A nanobody against the DsbD N-terminal domain

A protein surface that mixes charged groups, exposed hydrophobic side chains and strand backbone poses a difficult problem: a partner must cover the nonpolar parts while compensating each polar group for the water it loses. The target here, a bacterial thiol:disulfide interchange protein DsbD N-terminal domain-containing protein, presented such a surface to a 117-residue nanobody.

Target sequence: MRPKPIPRLLLPLLLAPVLAWAGQVEILDVQARPGGAGRYRFDVTLRHADSGWDHYADKWQVLGPDDRVLGERILLHPHVDEQPFTRSLGGVAVPDGIPAVRIRAHDSVHGWARRQYRVELPR

Starting nanobody: EVQLVESGGGLVQPGRSLTLSCAASGSSFSNTNTGWYRQAPGKQRELVAAIYNGDLYVADSVKGRFTISRDNAKNSIYLQMNSLRPEDTALYYCAREDGYYDDENYWGQGTQVTVSS

This is the structural model for those sequences.
């Protein structure tokens, strides 16, 4: 009785292009509240695997028609342990007749996340 | 109401130094995350230096030349800028988070730094 060694051929794991969505900022919730005179406050909840100053969610923007930036919220530091987290931007002027805006979020390594969050503006 | 007032900007020659100050009123800098940002004409506002949980961060573009500090007794933060270069020309802002709730941040009006030969 002789045990025969079976060569284990490690099949090379083809690395799928997981990078397309890996590490991007997720927008979990957006609340828009009117502030008068065509201005709104946005409360934006994000999730991102922040690891420190070399990789973190560093801003988000309110977009109008044709990707016009209506407001920008700079995130002042990494949120390594505070995940998910909510930050706000008030006083955002939105042109008359716009029923909704989009939020996009950015991280310091991957740039703008592909998924945007559409939010209806309250009347 | 929190107010931030930057000062110390000016016109200087390359290689010189400036110290920027940011004084807060209405709330303390202690227990807050805070920093210095700059914006040159036609560019996005960029992080220069920050204080987070007592730790200091300085952006790579100014590392070794700029230093951030905080004086809680004067309710102020400072940016020491050494070996200034023309590319450091910008409007410099201080910013901080809104205390316990962190739902908004506060910005000063900015102080202009111009580095030219």
């Amino acid at each position: 009785m002789r045990p025969k060694p079976i060569p284990r051929l490690l099949l090379p794991l083809l690395l799928a292009p997981v990078l397309a969505w890996a590490g991007q900022v997720e927008i979990l919730d957006v609340q828009a509240r009117p502030g008068g005179a065509g201005r709104y406050r946005f409360d934006v909840t994000l999730r991102h695997a922040d690891s420190g100053w070399d990789h973190y969610a560093d801003k988000w923007q309110v977009l109008g028609p044709d990707d016009r930036v209506l407001g920008e919220r700079i995130l002042l530091h990494p949120h390594v342990d505070e995940q998910p987290f909510t930050r706000s931007l008030g006083g955002v002027a939105v042109p008359d007749g716009i029923p909704a805006v989009r939020i996009r979020a950015h991280d310091s390594v991957h740039g703008w996340a592909r998924r945007q969050y559409r939010v209806e503006l309250p009347r | 109401e929190v107010q931030l007032v930057e000062s110390g900007g000016g016109l200087v020659q390359p290689g010189r130094s400036l110290t920027l100050s940011c004084a807060a009123s209405g709330s303390s800098f202690s227990n807050t995350n805070t920093g210095w940002y700059r914006q040159a004409p036609g560019k996005q506002r960029e992080l220069v230096a920050a204080i987070y949980n007592g730790d200091l961060y300085v952006a790579d573009s100014v590392k070794g030349r700029f230093t951030i500090s905080r004086d809680n007794a004067k309710n102020s933060i400072y940016l020491q800028m050494n070996s200034l270069r023309p590319e450091d020309t910008a409007l410099y802002y201080c910013a901080r988070e809104d205390g316990y709730y962190d739902d908004e941040n506060y910005w000063g009006q900015g102080t202009q730094v111009t580095v030219s030969s």

Numbering runs sequentially along each chain and follows no antibody scheme. At the outset, the nanobody's framework covered target Ile74 and Leu76, its CDR2 loop lay against target Trp53 and His77, and its acidic CDR3 loop met target Arg41 and Arg87. Each variant was made by mutating the current lead, initially this starting nanobody. All structures and changes in binding were computed, and none was confirmed by measurement.

1. The Tyr52Leu + Tyr57Arg variant was predicted to bind far more weakly than the current lead. Both CDR2 tyrosines had rested on target Trp53, and Tyr52 had also touched target His77 and hydrogen-bonded to the Pro78 backbone. The variant could not be placed reliably on the target, so loss of this packing was only a plausible cause.

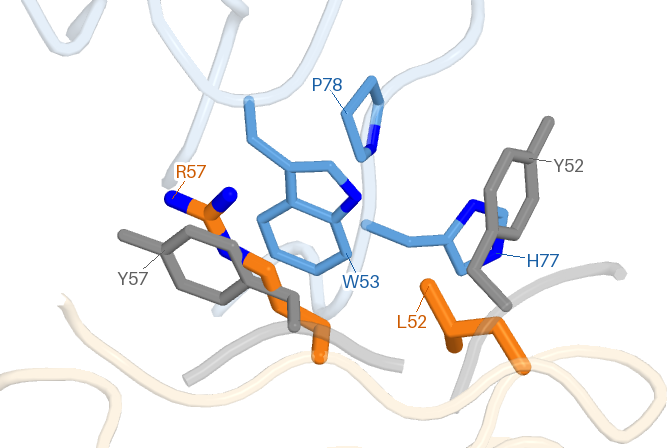
Tyr52Leu + Tyr57Arg near target Trp53, His77 and Pro78, with old side chains gray, new ones orange and target residues blue. Only one of the repeated predictions is pictured each time, with dashes for its possible hydrogen bonds; a bond that most other predictions lack is treated as absent in the text.

2. For Asp103Ser + Asn105Ala, predicted binding was higher, and the variant became the current lead. Ser103 exchanged a salt bridge to target Arg41 for hydrogen bonds to Arg41 and Ser88, while its backbone stayed paired with Ser88 and also engaged target Arg73. Ala105 gave up a hydrogen bond to the target Ile74 backbone but remained on Leu76. Binder Glu97 gained a salt bridge to target Arg73, suggesting that the smaller side chains let CDR3 settle more closely.

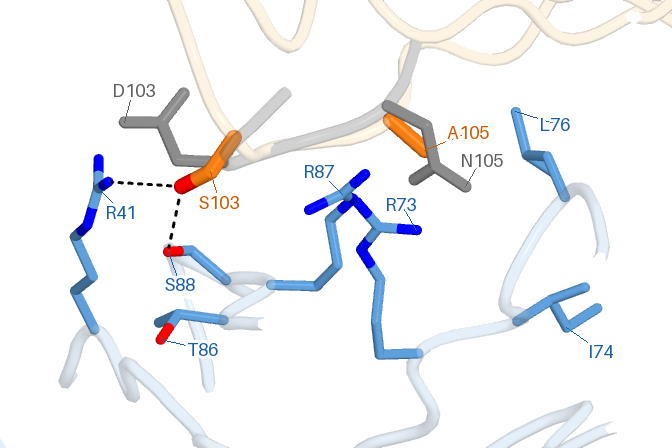
Asp103Ser + Asn105Ala with target Arg41, Arg73, Ile74, Leu76 and Ser88.

3. Against the current lead, Tyr52Ile + Glu104Asp was computed to bind more weakly. Ile52 still touched target Trp53 and His77 but could not hydrogen-bond to Pro78. Asp104 kept the salt bridge to target Arg41 but lost glutamate's contact with Ser88 and its hydrogen bond to the Gly90 backbone, probably because it was one methylene shorter. Either mutation could have contributed.

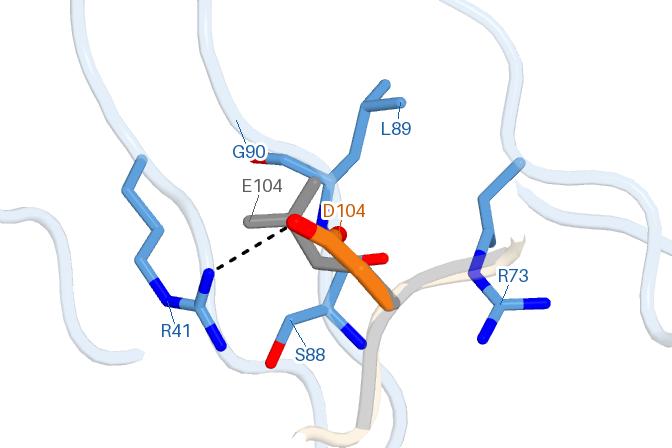
Glu104Asp with target Arg41, Ser88 and Gly90.

4. Under Glu104Asp + Ala105Leu, interaction with the target was predicted to be disfavoured. Asp104 again kept only its salt bridge. Leu105 added contacts with target Arg73 and Ile74, but binder Trp107 came off target Leu76. The recurrence of Glu104Asp cast suspicion on the shorter acid, although crowding by leucine was also possible.

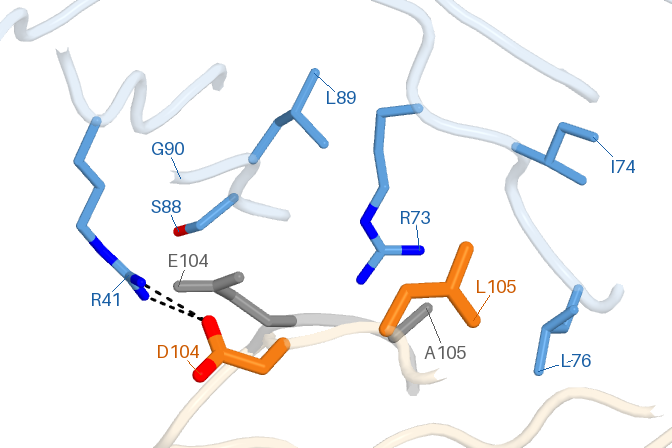
Glu104Asp + Ala105Leu with target Arg41, Arg73, Ile74, Leu76 and Gly90.

5. Modelling suggested that, upon Asp102Gln + Ala105Glu, the binder lost much of its affinity. Asp102 had only grazed target Arg41, whereas Gln102 made a backbone hydrogen bond to target Arg87. Glu105 left target Leu76 for a salt bridge with Arg73, and binder Ser103 lost its side-chain hydrogen bonds. The new ion pair apparently could not repay the accompanying losses.

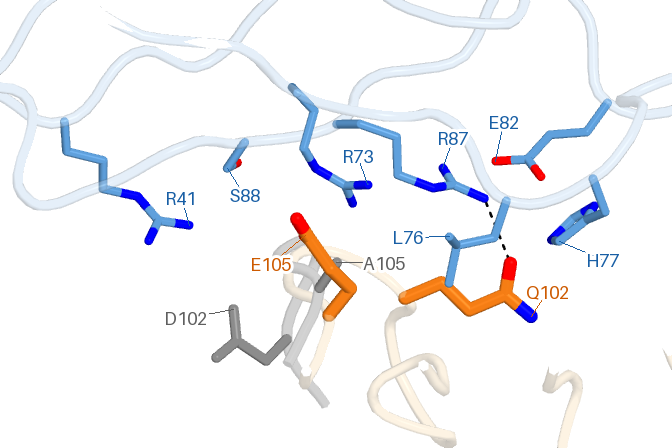
Asp102Gln + Ala105Glu with target Arg41, Arg73, Leu76 and Arg87.

6. The Tyr57His + Asp102Tyr variant was expected to bind more strongly than the current lead, and replaced it. His57 preserved the contact with target Trp53. Unlike the loosely engaged aspartate, Tyr102 lay against target Asp43 and Thr86, paired its backbone with that of Thr86, and made further backbone hydrogen bonds to Arg41 and Ser88. Binder Ser103 lost its side-chain hydrogen bonds here too, so these appeared dispensable. The contacts pointed to position 102, though its mutation was not tested alone.

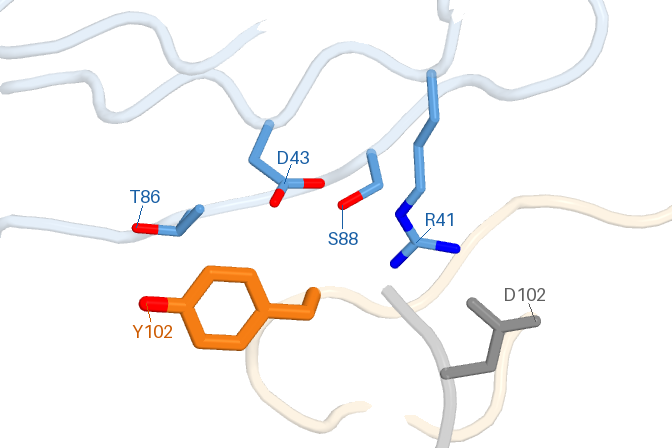
Asp102Tyr with target Arg41, Asp43, Thr86 and Ser88, the old binder laid onto the new pose.

7. For Asn33Val + Tyr100Thr + Tyr101Pro, computed binding was higher, and all three mutations were carried forward. In CDR1, Val33 traded a hydrogen bond to target His77 for nonpolar contact spanning Leu76 and His77. Tyr100 had scarcely met the target, but the backbones of binder Thr100 and Gly99 now both bonded to target Arg87. Pro101 surrendered the tyrosine's packing against target Glu82, Phe85 and Thr86 and its hydrogen bond to Pro84. Proline may have compensated by stiffening the loop, but the three effects could not be separated.

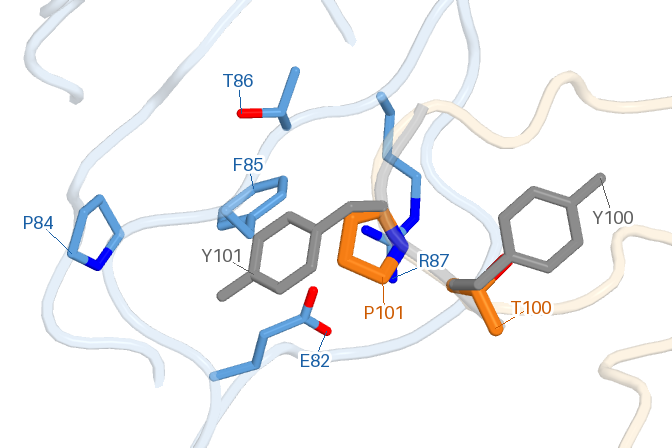
Tyr100Thr + Tyr101Pro with target Glu82, Pro84, Phe85, Thr86 and Arg87.

8. Against the current lead, Tyr52Ile + Gly99Pro + Thr100Val was predicted to be equivalent, and was not adopted. Ile52 stayed on target Trp53 and His77 without the hydrogen bond that tyrosine now made to His77. Pro99 lost its backbone bond to target Arg87, while Val100 kept its own. Neither missing bond seemed essential.

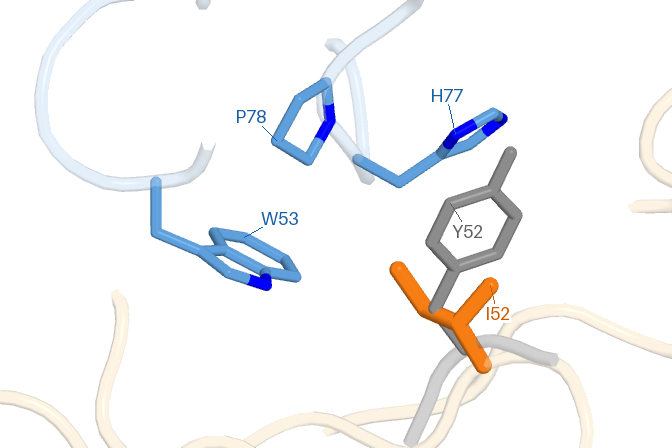
Tyr52Ile with target Trp53, His77 and Pro78.

9. Under Tyr52Leu + His57Leu + Glu97Gln, the modelled interaction was strongly disfavoured. Leu52 retained only packing against target His77, while Leu57 still touched target Trp53. Glu97 had formed salt bridges with target Arg73 and Arg87, whereas neutral glutamine stayed on Leu76 and merely hydrogen-bonded to Arg73. Removing the charge between two arginines was the likeliest cause, although the CDR2 mutations may have added to it.

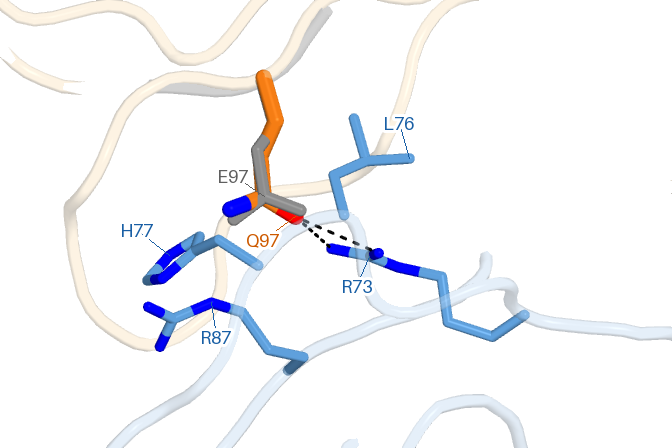
Glu97Gln with target Arg73, Leu76 and Arg87.

10. Modelling suggested that, upon Tyr52Trp + Thr100Arg, the binder retained its affinity, and the current lead stood. Trp52 spread across target Trp53, His77 and Pro78 but lost the hydrogen bond to His77. Arg100 gave up the backbone bond to target Arg87 and only brushed the surface. These changes were either minor or offset each other.

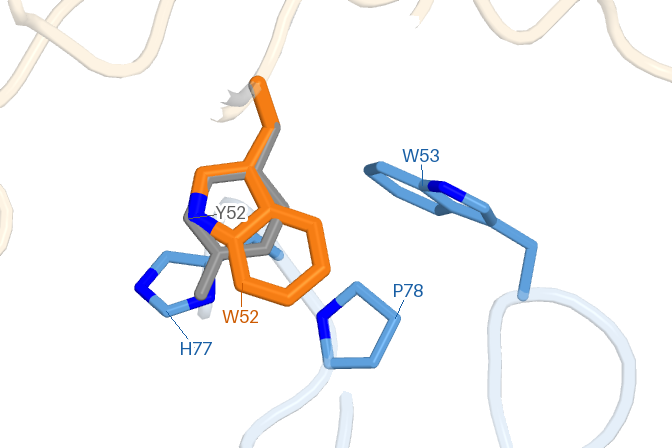
Tyr52Trp with target Trp53, His77 and Pro78.

11. The Val33Ile + Tyr102Phe variant was predicted to bind on par with the current lead, and was set aside. Ile33 covered target Leu76 and His77 as valine had. Phe102 reproduced all of the tyrosine's contacts, which implied that these relied on the ring and backbone and had no need of the hydroxyl.

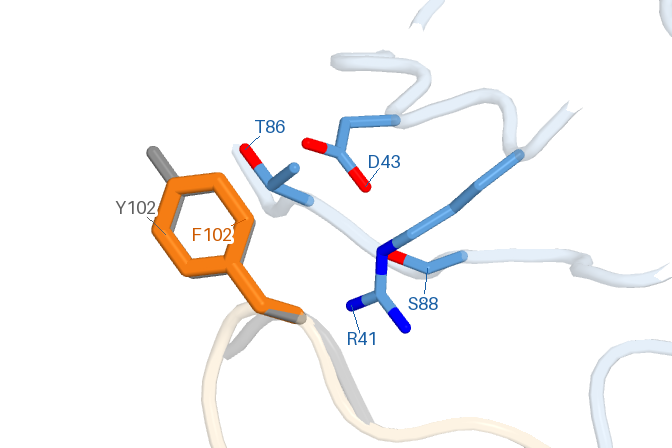
Tyr102Phe with target Arg41, Asp43, Thr86 and Ser88.

12. For Tyr52Leu + Gly99Pro, predicted binding was steady, leaving the current lead in place. Leu52 lay against target Trp53 and His77 without a hydrogen bond, and Pro99 again let go of target Arg87. Since leucine was tolerated here, the large losses in variants 1 and 9 probably involved its companion mutations.

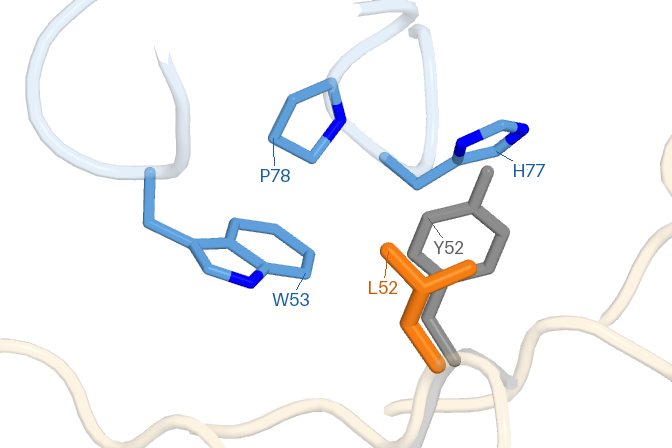
Tyr52Leu with target Trp53, His77 and Pro78.

13. Against the current lead, Tyr52Phe + Gly99Tyr + Ala105Tyr was computed to bind far more weakly. Phe52 kept its packing, and Tyr105 added hydrogen bonds to the backbone of target Glu72 and Ile74. However, Tyr99 found no stable contact, binder Thr100 released target Arg87, and binder Tyr102 lost its contact with target Asp43 and its backbone pairing with Thr86. Bulk at position 99, 105 or both may have levered CDR3 out of place.

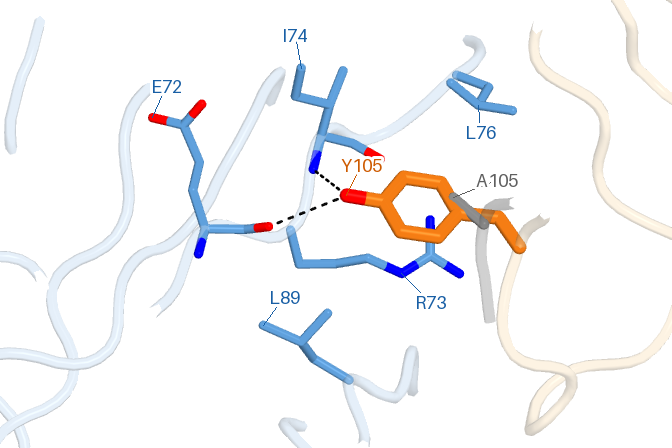
Ala105Tyr with target Glu72, Arg73, Ile74 and Leu76.

14. Under Gly99Pro + Thr100Val, the interaction was predicted to be essentially unaffected, and neither mutation was kept. As in variant 8, target Arg87 lost its bond to the binder backbone at position 99 but held the one at 100. Binder Tyr52 also slipped off target Trp53 at no evident cost.

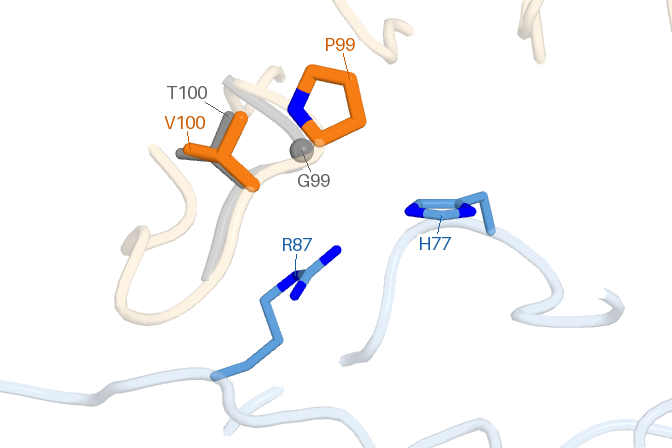
Gly99Pro + Thr100Val with target His77 and Arg87.

15. Modelling suggested that, upon Tyr102Phe + Ala105Val, the binder retained its affinity without displacing the current lead. Phe102 again stood in for tyrosine, and Val105 touched target Arg73 and Leu76 as alanine had. Binder Trp107 left target Leu76, so the same loss was unlikely to explain variant 4 by itself.

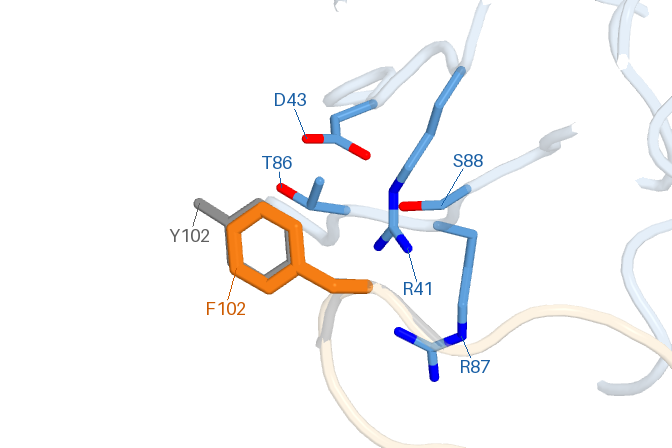
Tyr102Phe with target Arg41, Asp43, Thr86, Arg87 and Ser88.

16. The Pro101Thr + Ser103Glu + Glu104Trp variant was expected to bind far more weakly than the current lead. Thr101 lost proline's marginal contacts, and Glu103 kept serine's backbone bonds. Trp104 lay across target Arg41, Ser88, Leu89 and Gly90 but forfeited the salt bridge to Arg41 and the hydrogen bond to Gly90. Backbone bonds from binder residues 99, 100 and 102 to the target's arginines also disappeared. Loss of the acidic anchor, a looser loop or both could have been responsible.

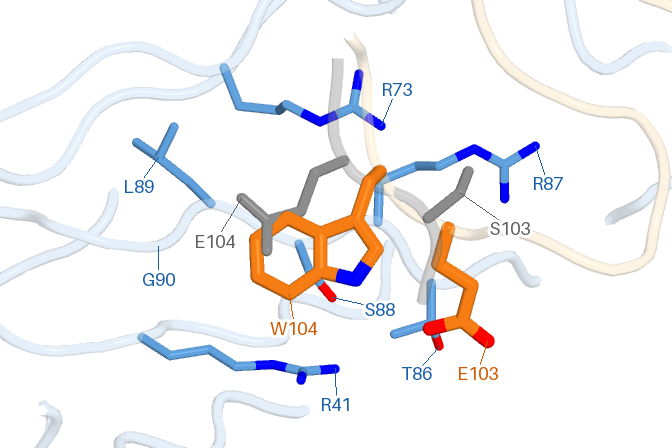
Ser103Glu + Glu104Trp with target Arg41, Arg73, Ser88, Leu89 and Gly90.

17. For Thr100Val + Tyr102Phe, computed binding was steady, and the current lead remained. Each mutation removed a hydroxyl while roughly preserving shape. Val100 still bonded to target Arg87, and Phe102 to target Arg41, Thr86 and Ser88, as befitted bonds made by the main chain.

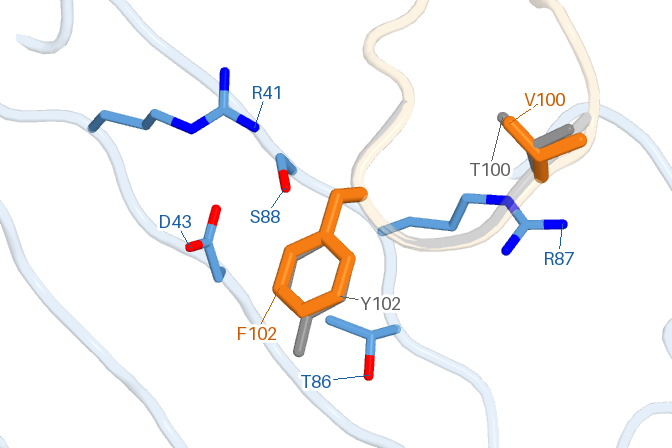
Thr100Val + Tyr102Phe with target Arg41, Asp43, Thr86, Arg87 and Ser88.

18. Against the current lead, Tyr52Thr + Tyr102Phe was predicted to be equivalent, and was not retained. Even the small Thr52 reached target Trp53 and His77, though without the hydrogen bond, and Phe102 kept the tyrosine's contacts. In this setting, position 52 seemed not to require a ring.

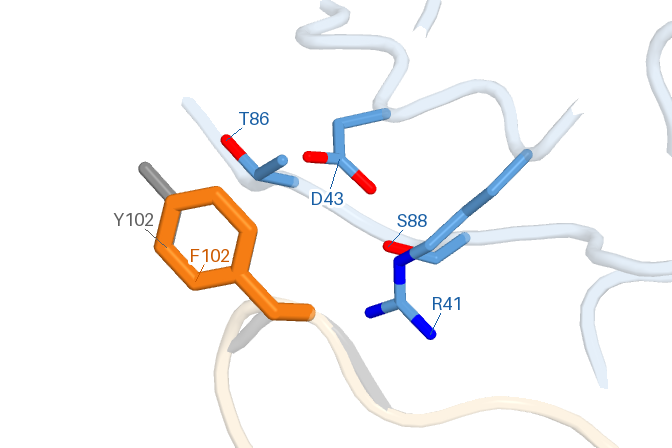
Tyr102Phe beside target Arg41, Asp43, Thr86 and Ser88.

19. Under Thr34Leu + Thr100Val, the modelled interaction was essentially unaffected, and the current lead was kept. Neither threonine nor leucine at CDR1 position 34 made lasting contact with the target, and Val100 preserved the backbone bond to target Arg87. Binder Tyr52 lost its contact with target Trp53 and its hydrogen bond to His77, for no apparent reason.

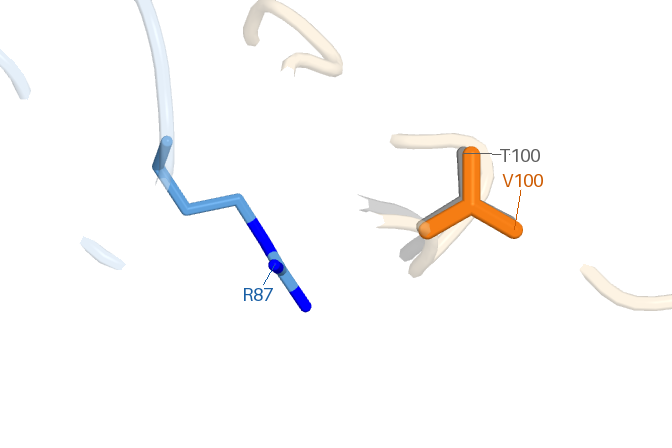
Thr100Val with target Arg87.

The best design overall was variant 7, which carried Asn33Val + Tyr57His + Tyr100Thr + Tyr101Pro + Asp102Tyr + Asp103Ser + Asn105Ala. It was predicted to bind far better than the starting nanobody, and its interface was modelled with confidence.

Final nanobody: EVQLVESGGGLVQPGRSLTLSCAASGSSFSNTVTGWYRQAPGKQRELVAAIYNGDLHVADSVKGRFTISRDNAKNSIYLQMNSLRPEDTALYYCAREDGTPYSEAYWGQGTQVTVSS

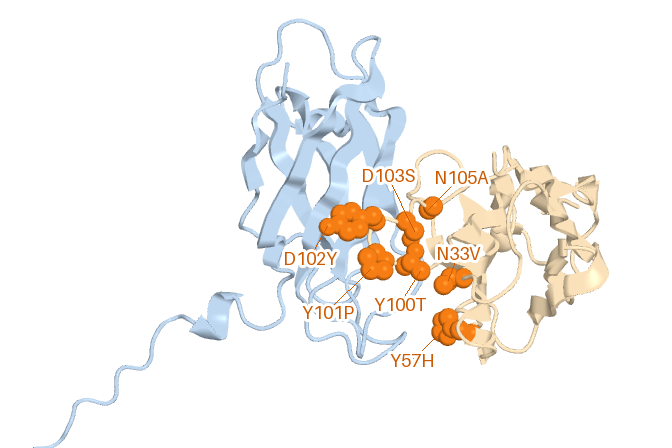
The whole final complex, with the target pale blue, the binder pale orange and the side chains that differ from the start as orange spheres.

The predictions favoured a binder whose CDR3 backbone, at positions 100, 102 and 103, hydrogen-bonded along target Thr86, Arg87 and Ser88. Two binder glutamates flanked this stretch: Glu97 bridged target Arg73 and Arg87, and Glu104 reached both target Arg41 and the Gly90 backbone. The favoured loop also had tyrosine or phenylalanine at 102 and a small nonpolar residue, alanine or valine, at 105. Its Pro101 and Ser103 belonged to improved variants, although neither was tested alone.

Nonpolar packing completed the interface. Binder Tyr37 and Trp107 covered target Ile74 and Leu76, valine or isoleucine at 33 met target Leu76 and His77, and a ring at 57 lay on target Trp53. Once the other contacts were in place, binder position 52 accepted side chains ranging from threonine to tryptophan.

The predictions went against variants that neutralised binder Glu97, shortened or replaced Glu104, put a large or charged residue at 105 or tyrosine at 99, or removed the rings at 52 and 57 together, though each of these lessons came from combined mutations. New side-chain contacts often failed to help when they came at the expense of the loop's backbone bonds or the salt bridges of its two glutamates.